Target, a VRR-NUC domain-containing protein: MPPRLTDHERRLRTITEAAWQSKVQQLLTVYGWRWFHAPNNRPGRGGYVQNIKAGYPDITAVRGNRTIYAELKTETGKTTEDQDAWLEDLANAGHETYVWRPRDIDDVIAILSSQWKPAKAA

Starting design, a 78-residue minibinder: MSRRERALEAIKEAREEFAKSDNPWLRALAETDPENASEAVIRILRAARDSPGFKEIRKELAPLFEALVIYELLEEDQ

Predicted structure:
């Protein structure tokens, strides 16, 4: 039988990339990361030189001795070959790299909060 | 319990802890209408940004903010 989506999985698939990006950026700010989001190329401007390399990660963030590169996707979105190549080269260079979808929200929180706040007092 | 419901319970728990705080900003947040809690956190962070205690306040607000981010991410449009 084909699998059925749970209500949770169905909800995840409705989340837009913009909404997901907004929440990730809020978490970055709260956990004290210095970050930026790479600008998108705009089709239709034709005739001028673009400085933004195809597939460069959406998010660059630094905090202390950590640098993170992350690609943000909707639940069903796919990375391009250029995005995969950038993340692979950055990972091989020793940096933390991620592809984050809304299903990853708990992992995102754990990754971004690690070594930032003390454990909760009992 | 759904993930969204667990986030709501975490919001309630954090607000109960903040109500006991010696910090008047945290006590005020505990009294904030739950519908406006993430805006209140952002407002507090913006107001505290230039204050001497900014880093300490941010860390204390983080558990509530985490729960609110999850709740808002997973809430249905009304």

The site was a largely helical face of the target, where nonpolar residues such as Ile15, Trp20, Leu27, Val30, Tyr31 and Ile109 lay alongside charged Arg11, Lys23 and Asp106. The binder met it mainly through its fourth helix. All structures and binding outcomes here are computed predictions, not measurements.

## Design 1: glutamate at 74

The change was glutamate in place of Leu74, a fourth-helix residue that rested against the target's His8 and hydrogen-bonded through its backbone to Arg11. With it, the binder was predicted to underperform the starting design. Glutamate only grazed His8, and the bonds from binder positions 73 and 74 to Arg11 disappeared. A charged group was probably a poor substitute for leucine's nonpolar surface.

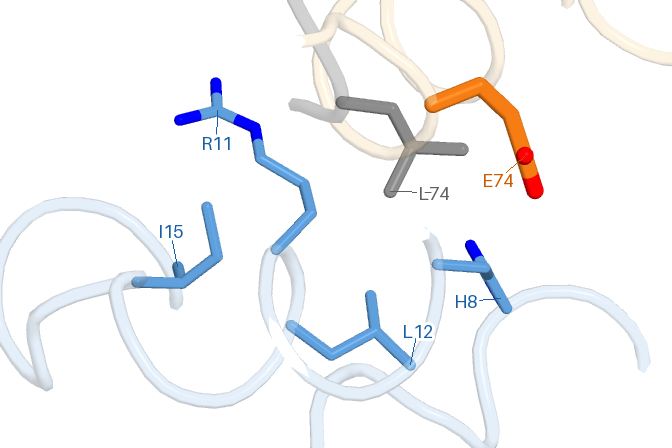
Glutamate in place of Leu74 near His8, Arg11, Leu12 and Ile15, with the old side chain gray, the new one orange and target residues blue. Only one of the repeated predictions is pictured each time, with dashes for its possible hydrogen bonds; the text counts only contacts that most of the models share.

## Design 2: aspartate at 72

Aspartate went in place of Glu72, the fourth helix's salt-bridge partner for the target's Lys23. The modelled association was disfavored relative to the starting design, still the best so far. The bridge survived, but binder Leu74 lost its backbone bond to Arg11. The shorter side chain may have needed the helix to shift to reach the lysine.

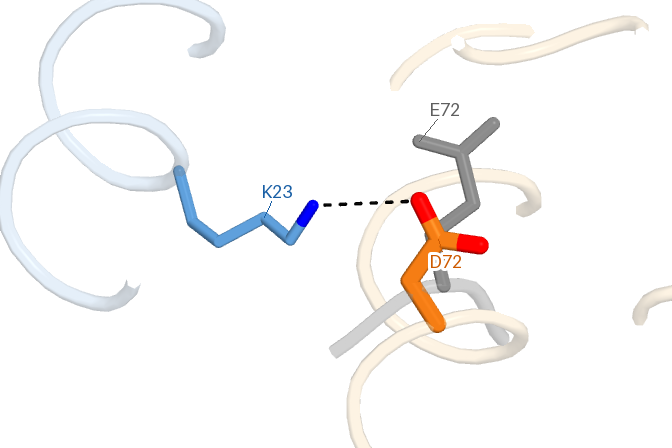
Aspartate in place of Glu72, with the target's Lys23.

## Design 3: lysine at 3

This design had lysine in place of Arg3, which formed a salt bridge from the first helix to the target's Asp106. Predicted binding was on par with the best design so far, and the change was not kept. Lysine preserved the bridge, suggesting that either positive side chain could serve. Elsewhere, binder Ile42 and Leu45 reached the target, while backbone bonds to Arg11 were lost.

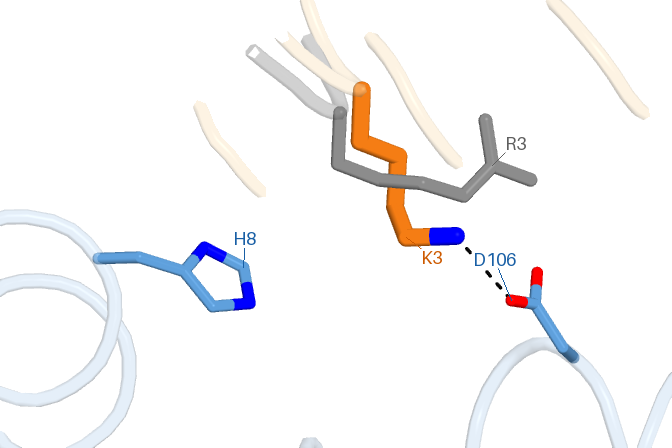
Lysine in place of Arg3, with the target's His8 and Asp106.

## Design 4: leucine at 70

Leucine went in place of Ile70, which leaned on the target's Ile109 from the fourth helix. The change compromised predicted affinity. Leucine touched Ile105 as well as Ile109, but binder Leu74 left His8 and Glu75 lost its backbone bond to Arg11. The different branching may have displaced the end of the helix.

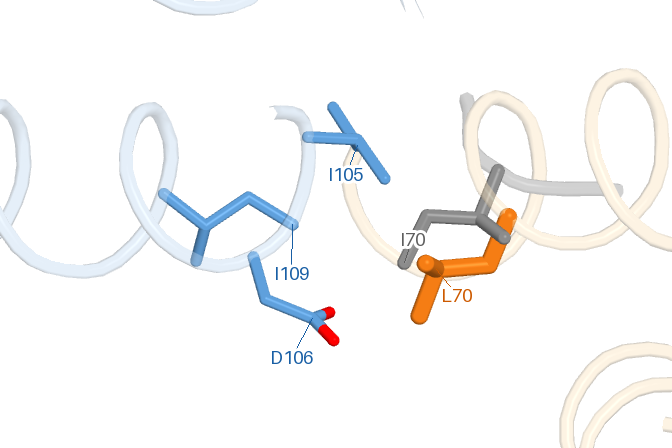
Leucine in place of Ile70, with the target's Ile105, Asp106 and Ile109.

## Design 5: aspartate at 73

The change was aspartate in place of Leu73, which nestled among the target's Ile15, Trp20, Lys23 and Ile105 and bonded through its backbone to Arg11. Engagement was expected to be impaired. The binder adopted a different pose, with aspartate hydrogen-bonding to Thr16 and touching Ala19. Burying a charge in leucine's largely nonpolar pocket was probably too costly.

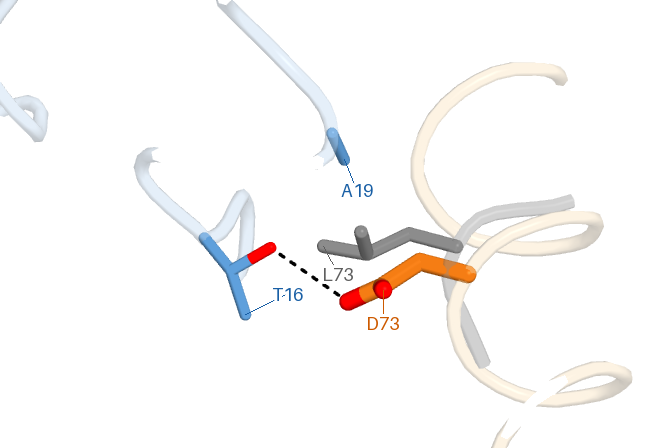
Aspartate in place of Leu73 near the target's Thr16 and Ala19, with the old binder laid onto the new pose.

## Design 6: tryptophan at 69

Tryptophan went in place of Val69, which sat against the target's Lys23 and Leu27 from the fourth helix. Introducing it sharply decreased predicted affinity. No reliable bound arrangement emerged, so there were no contacts to interpret. The large ring system probably could not fit where valine had.

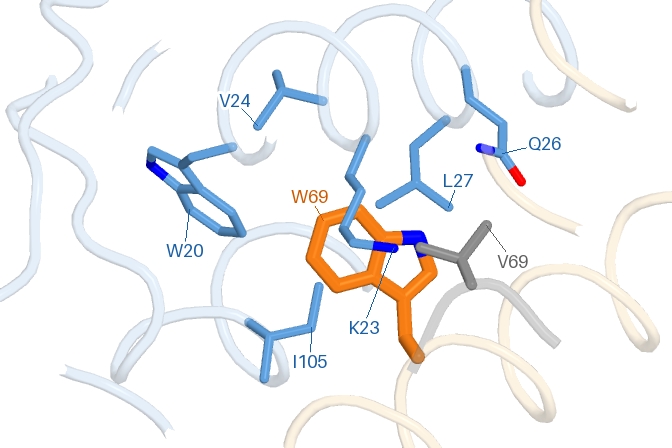
Tryptophan in place of Val69, with the target's Trp20, Lys23, Val24, Gln26, Leu27 and Ile105.

## Design 7: proline at 69

This design had proline in place of Val69, the contact for the target's Lys23 and Leu27. It was predicted to fall far short of the best design so far. The binder could not be placed with confidence. Proline lacks the backbone hydrogen a helix needs, and may have distorted the main binding helix.

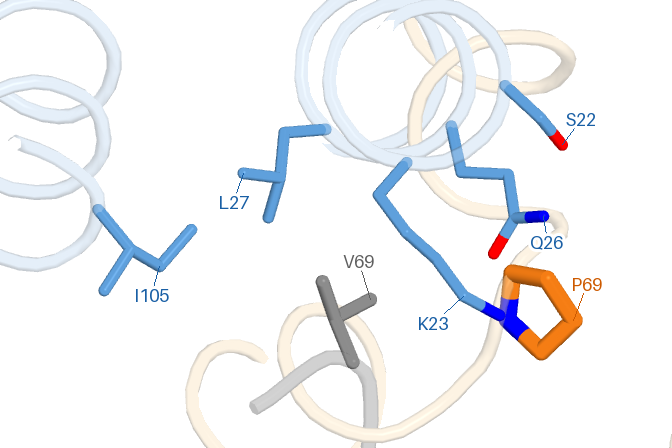
Proline in place of Val69, laid onto the earlier pose near the target's Lys23, Gln26 and Leu27.

## Design 8: isoleucine at 69

Isoleucine went in place of Val69, adding a carbon against the target's Lys23 and Leu27. The modelled association was less favorable than for the best design so far. Isoleucine also reached Ile105, and binder Ile42 and Leu45 gained contacts. However, Leu73 came away from Trp20, and both it and Leu74 lost their backbone bonds to Arg11. Even a little extra bulk seemed to unseat the following turn.

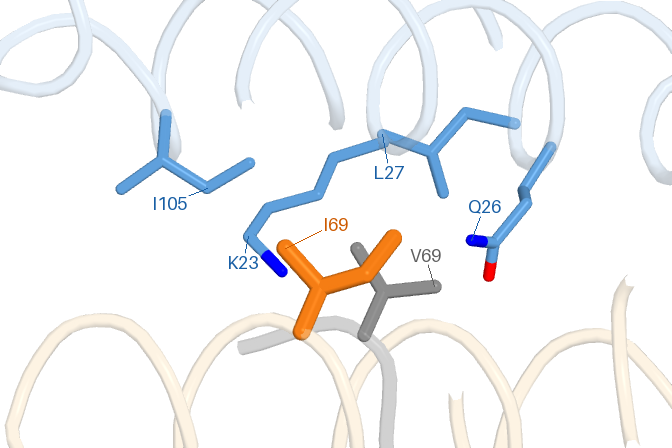
Isoleucine in place of Val69, with the target's Lys23, Gln26, Leu27 and Ile105.

## Design 9: lysine at 70

The change was lysine in place of Ile70, the neighbor of the target's Ile109. Predicted binding was weaker than that of the best design so far. Lysine kept that contact and formed a salt bridge with Asp106, but binder Arg3 lost its own bridge there and Leu74 left His8. The new charge pair apparently just displaced an existing one.

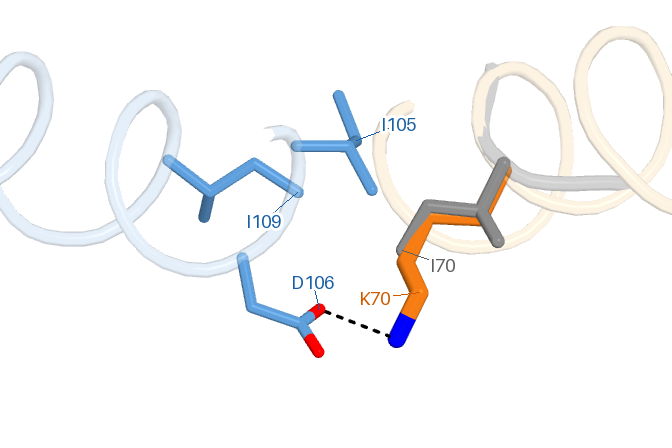
Lysine in place of Ile70, with the target's Ile105, Asp106 and Ile109.

## Design 10: phenylalanine at 73

Phenylalanine went in place of Leu73, in the pocket lined by the target's Ile15, Trp20, Lys23 and Ile105. The change severely compromised predicted affinity. No dependable pose was found. Together with the aspartate result, this suggested that the pocket needed leucine's size and shape as well as its nonpolar character.

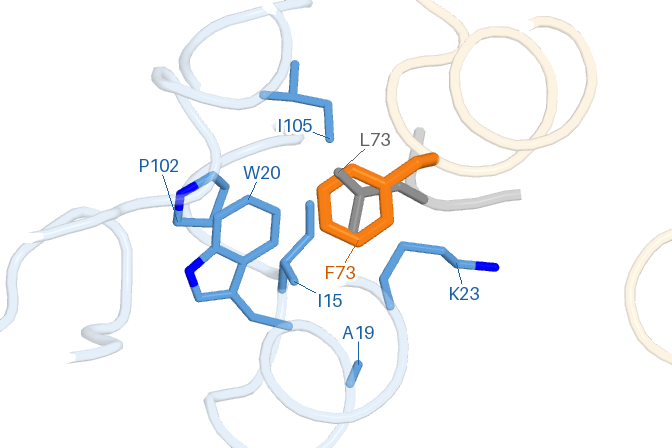
Phenylalanine in place of Leu73, with the target's Ile15, Ala19, Trp20, Lys23, Pro102 and Ile105.

## Design 11: serine at 70

This design had serine in place of Ile70, which covered the target's Ile109. Engagement was expected to be impaired. Serine scarcely reached Ile105 or Ile109, and binder Leu73 and Glu75 lost their backbone bonds to Arg11. A small polar side chain probably left this nonpolar patch underfilled.

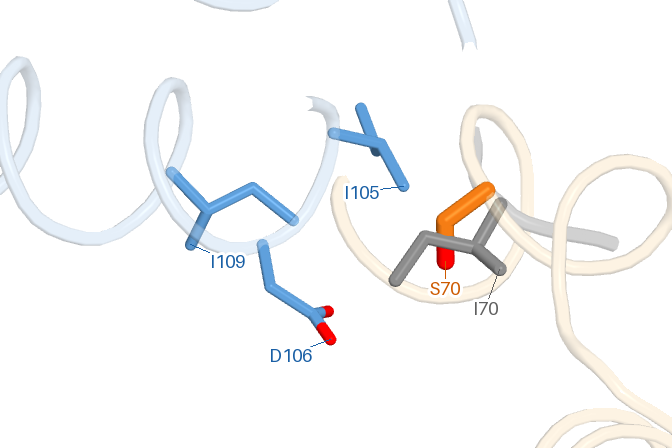
Serine in place of Ile70, with the target's Ile105, Asp106 and Ile109.

## Design 12: phenylalanine at 70

Phenylalanine went in place of Ile70, again opposite the target's Ile109. Introducing it greatly decreased predicted affinity. The complex had no convincing arrangement, perhaps because the ring was too bulky. With leucine, lysine and serine also falling short, isoleucine's particular shape appeared to matter.

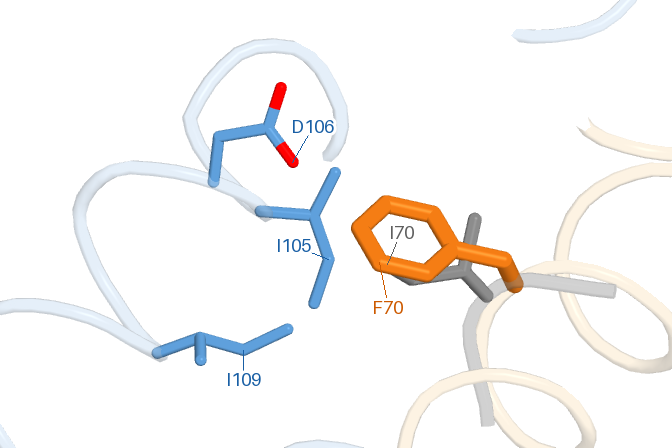
Phenylalanine in place of Ile70, with the target's Ile105, Asp106 and Ile109.

## Design 13: leucine at 66

The change was leucine in place of Glu66, a fourth-helix residue that hydrogen-bonded to the target's Tyr31 and lay against both it and Ile109. The binder was predicted to underperform the best design so far by a wide margin. Its placement was uncertain. Leucine cannot hydrogen-bond through its side chain, and may have left the tyrosine hydroxyl without a partner.

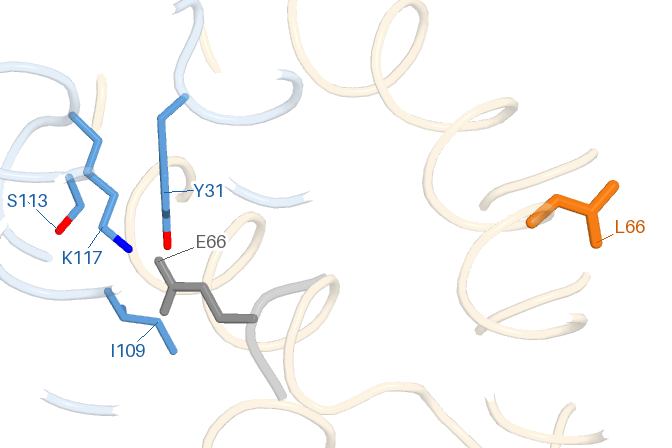
Leucine in place of Glu66, laid onto the earlier pose near the target's Tyr31, Ile109, Ser113 and Lys117.

## Design 14: aspartate at 74

Aspartate went in place of Leu74, which touched the target's His8 and made a backbone bond to Arg11. The modelled association was strongly disfavored. No trustworthy pose remained. Aspartate probably shared glutamate's drawback, with even less nonpolar surface and a weaker tendency to form helix.

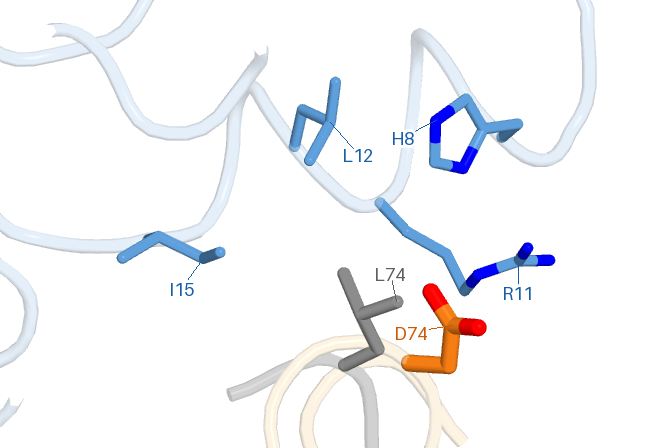
Aspartate in place of Leu74, with the target's His8, Arg11, Leu12 and Ile15.

## Design 15: arginine at 74

This design had arginine in place of Leu74, beside the target's His8 and Arg11. Predicted binding was far weaker than that of the best design so far. Again the binder had no well-defined placement. Repulsion from Arg11 was possible, but since both charge signs fared poorly, losing leucine's nonpolar contact was the simpler inference.

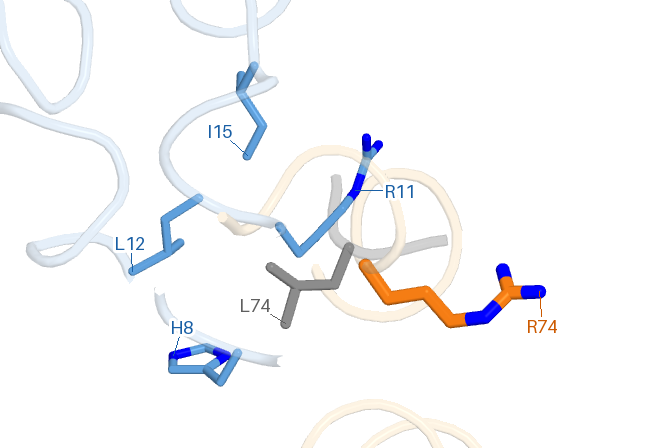
Arginine in place of Leu74, laid onto the earlier pose near the target's His8, Arg11, Leu12 and Ile15.

## Design 16: asparagine at 66

Asparagine went in place of Glu66, which hydrogen-bonded to the target's Tyr31 and touched Ile109. The change greatly boosted predicted affinity and was carried forward into a new best design so far. Asparagine kept both interactions. Binder Ile42 reached Gln26, Leu45 reached Val30 and Phe65 reached Leu27, while Arg58 left Val30.

A shorter, neutral amide may have satisfied Tyr31 without burying a charge, whereas leucine had removed the charge but offered no hydrogen bond. The Ile42 and Leu45 contacts alone did not explain the gain, having also appeared in designs 3 and 8.

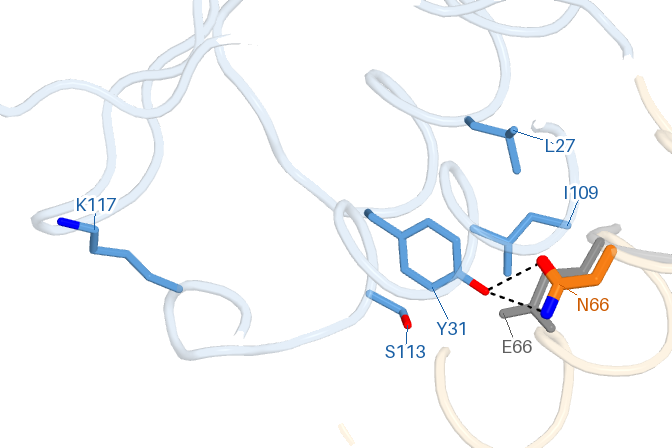
Asparagine in place of Glu66, with the target's Leu27, Tyr31, Ile109, Ser113 and Lys117.

## Design 17: methionine at 65

On the Asn66 design, methionine went in place of Phe65, which lay across the target's Gln26, Leu27 and Val30 from the fourth helix. Engagement was expected to be enhanced, and this became the best design so far. Methionine kept Gln26 and Val30 but not Leu27. Binder Ser38 gained hydrogen bonds to Lys23 and Gln26, and Ile42 reached Thr29, although Arg3 left His8 and Leu74 lost its bond to Arg11. The slimmer, flexible side chain may have let the third helix settle closer.

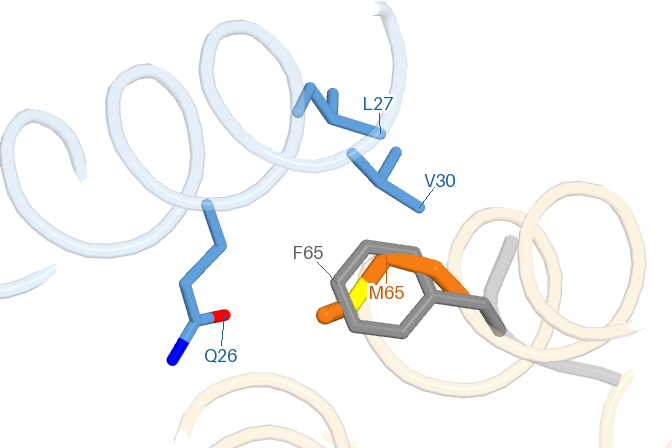
Methionine in place of Phe65, with the target's Gln26, Leu27 and Val30.

## Design 18: alanine at 77

With Met65 and Asn66 retained, alanine went in place of Asp77, a residue in the binder's tail that just brushed the target's Arg11. Introducing it left predicted affinity about unchanged, and it was not kept. Alanine rested on Arg11 and Ile15, while binder Glu75 lost its backbone bond to Arg11. The gain and loss may have cancelled.

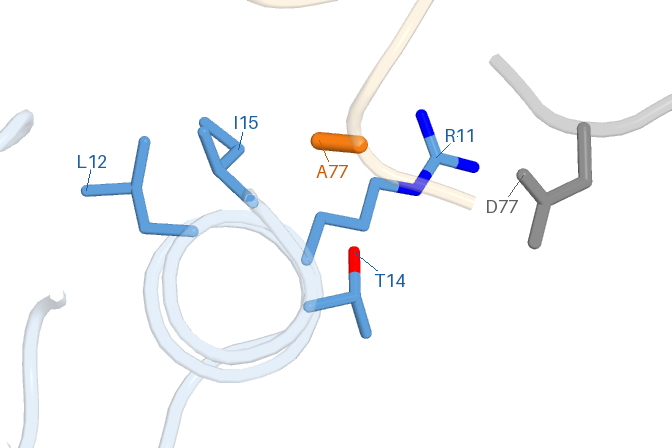
Alanine in place of Asp77 near the target's Arg11, Leu12, Thr14 and Ile15, with the old binder laid onto the new pose.

## The resulting binder

The overall best was design 17, with methionine in place of Phe65 and asparagine in place of Glu66. It had a confidently modelled interface and was predicted to bind far better than the starting design.

Its sequence: MSRRERALEAIKEAREEFAKSDNPWLRALAETDPENASEAVIRILRAARDSPGFKEIRKELAPLMNALVIYELLEEDQ

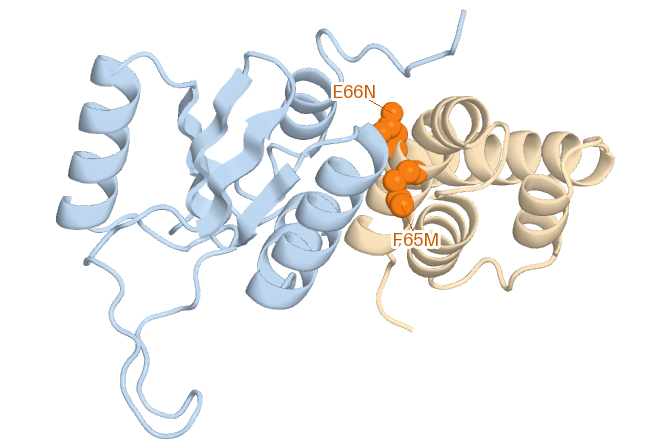
The final complex, with the target pale blue, the binder pale orange and the side chains that differ from the start as orange spheres.

## What the target wants

The predictions favored a closely fitted fourth helix on the binder: Val69 against the target's Lys23 and Leu27, Ile70 against Ile109, Leu73 in the pocket by Ile15, Trp20 and Ile105, and Leu74 against His8. At binder position 66 they favored a short, neutral hydrogen-bonding partner for Tyr31, and at 65, with Asn66 present, flexible methionine over phenylalanine.

Around that core, glutamate was preferred to aspartate at 72 for the target's Lys23, and either arginine or lysine served at 3 for Asp106. Position 77 accepted alanine. The third helix added contacts around the target's Gln26 and Val30, though its own residues were never varied.

The predictions argued against aromatic rings at binder positions 69, 70 and 73, proline at 69, leucine at 66, and charged or small polar replacements for the nonpolar core. Even conservative swaps at 69 and 70 were disfavored, and their added contacts came with losses near the target's His8, Arg11 or Trp20.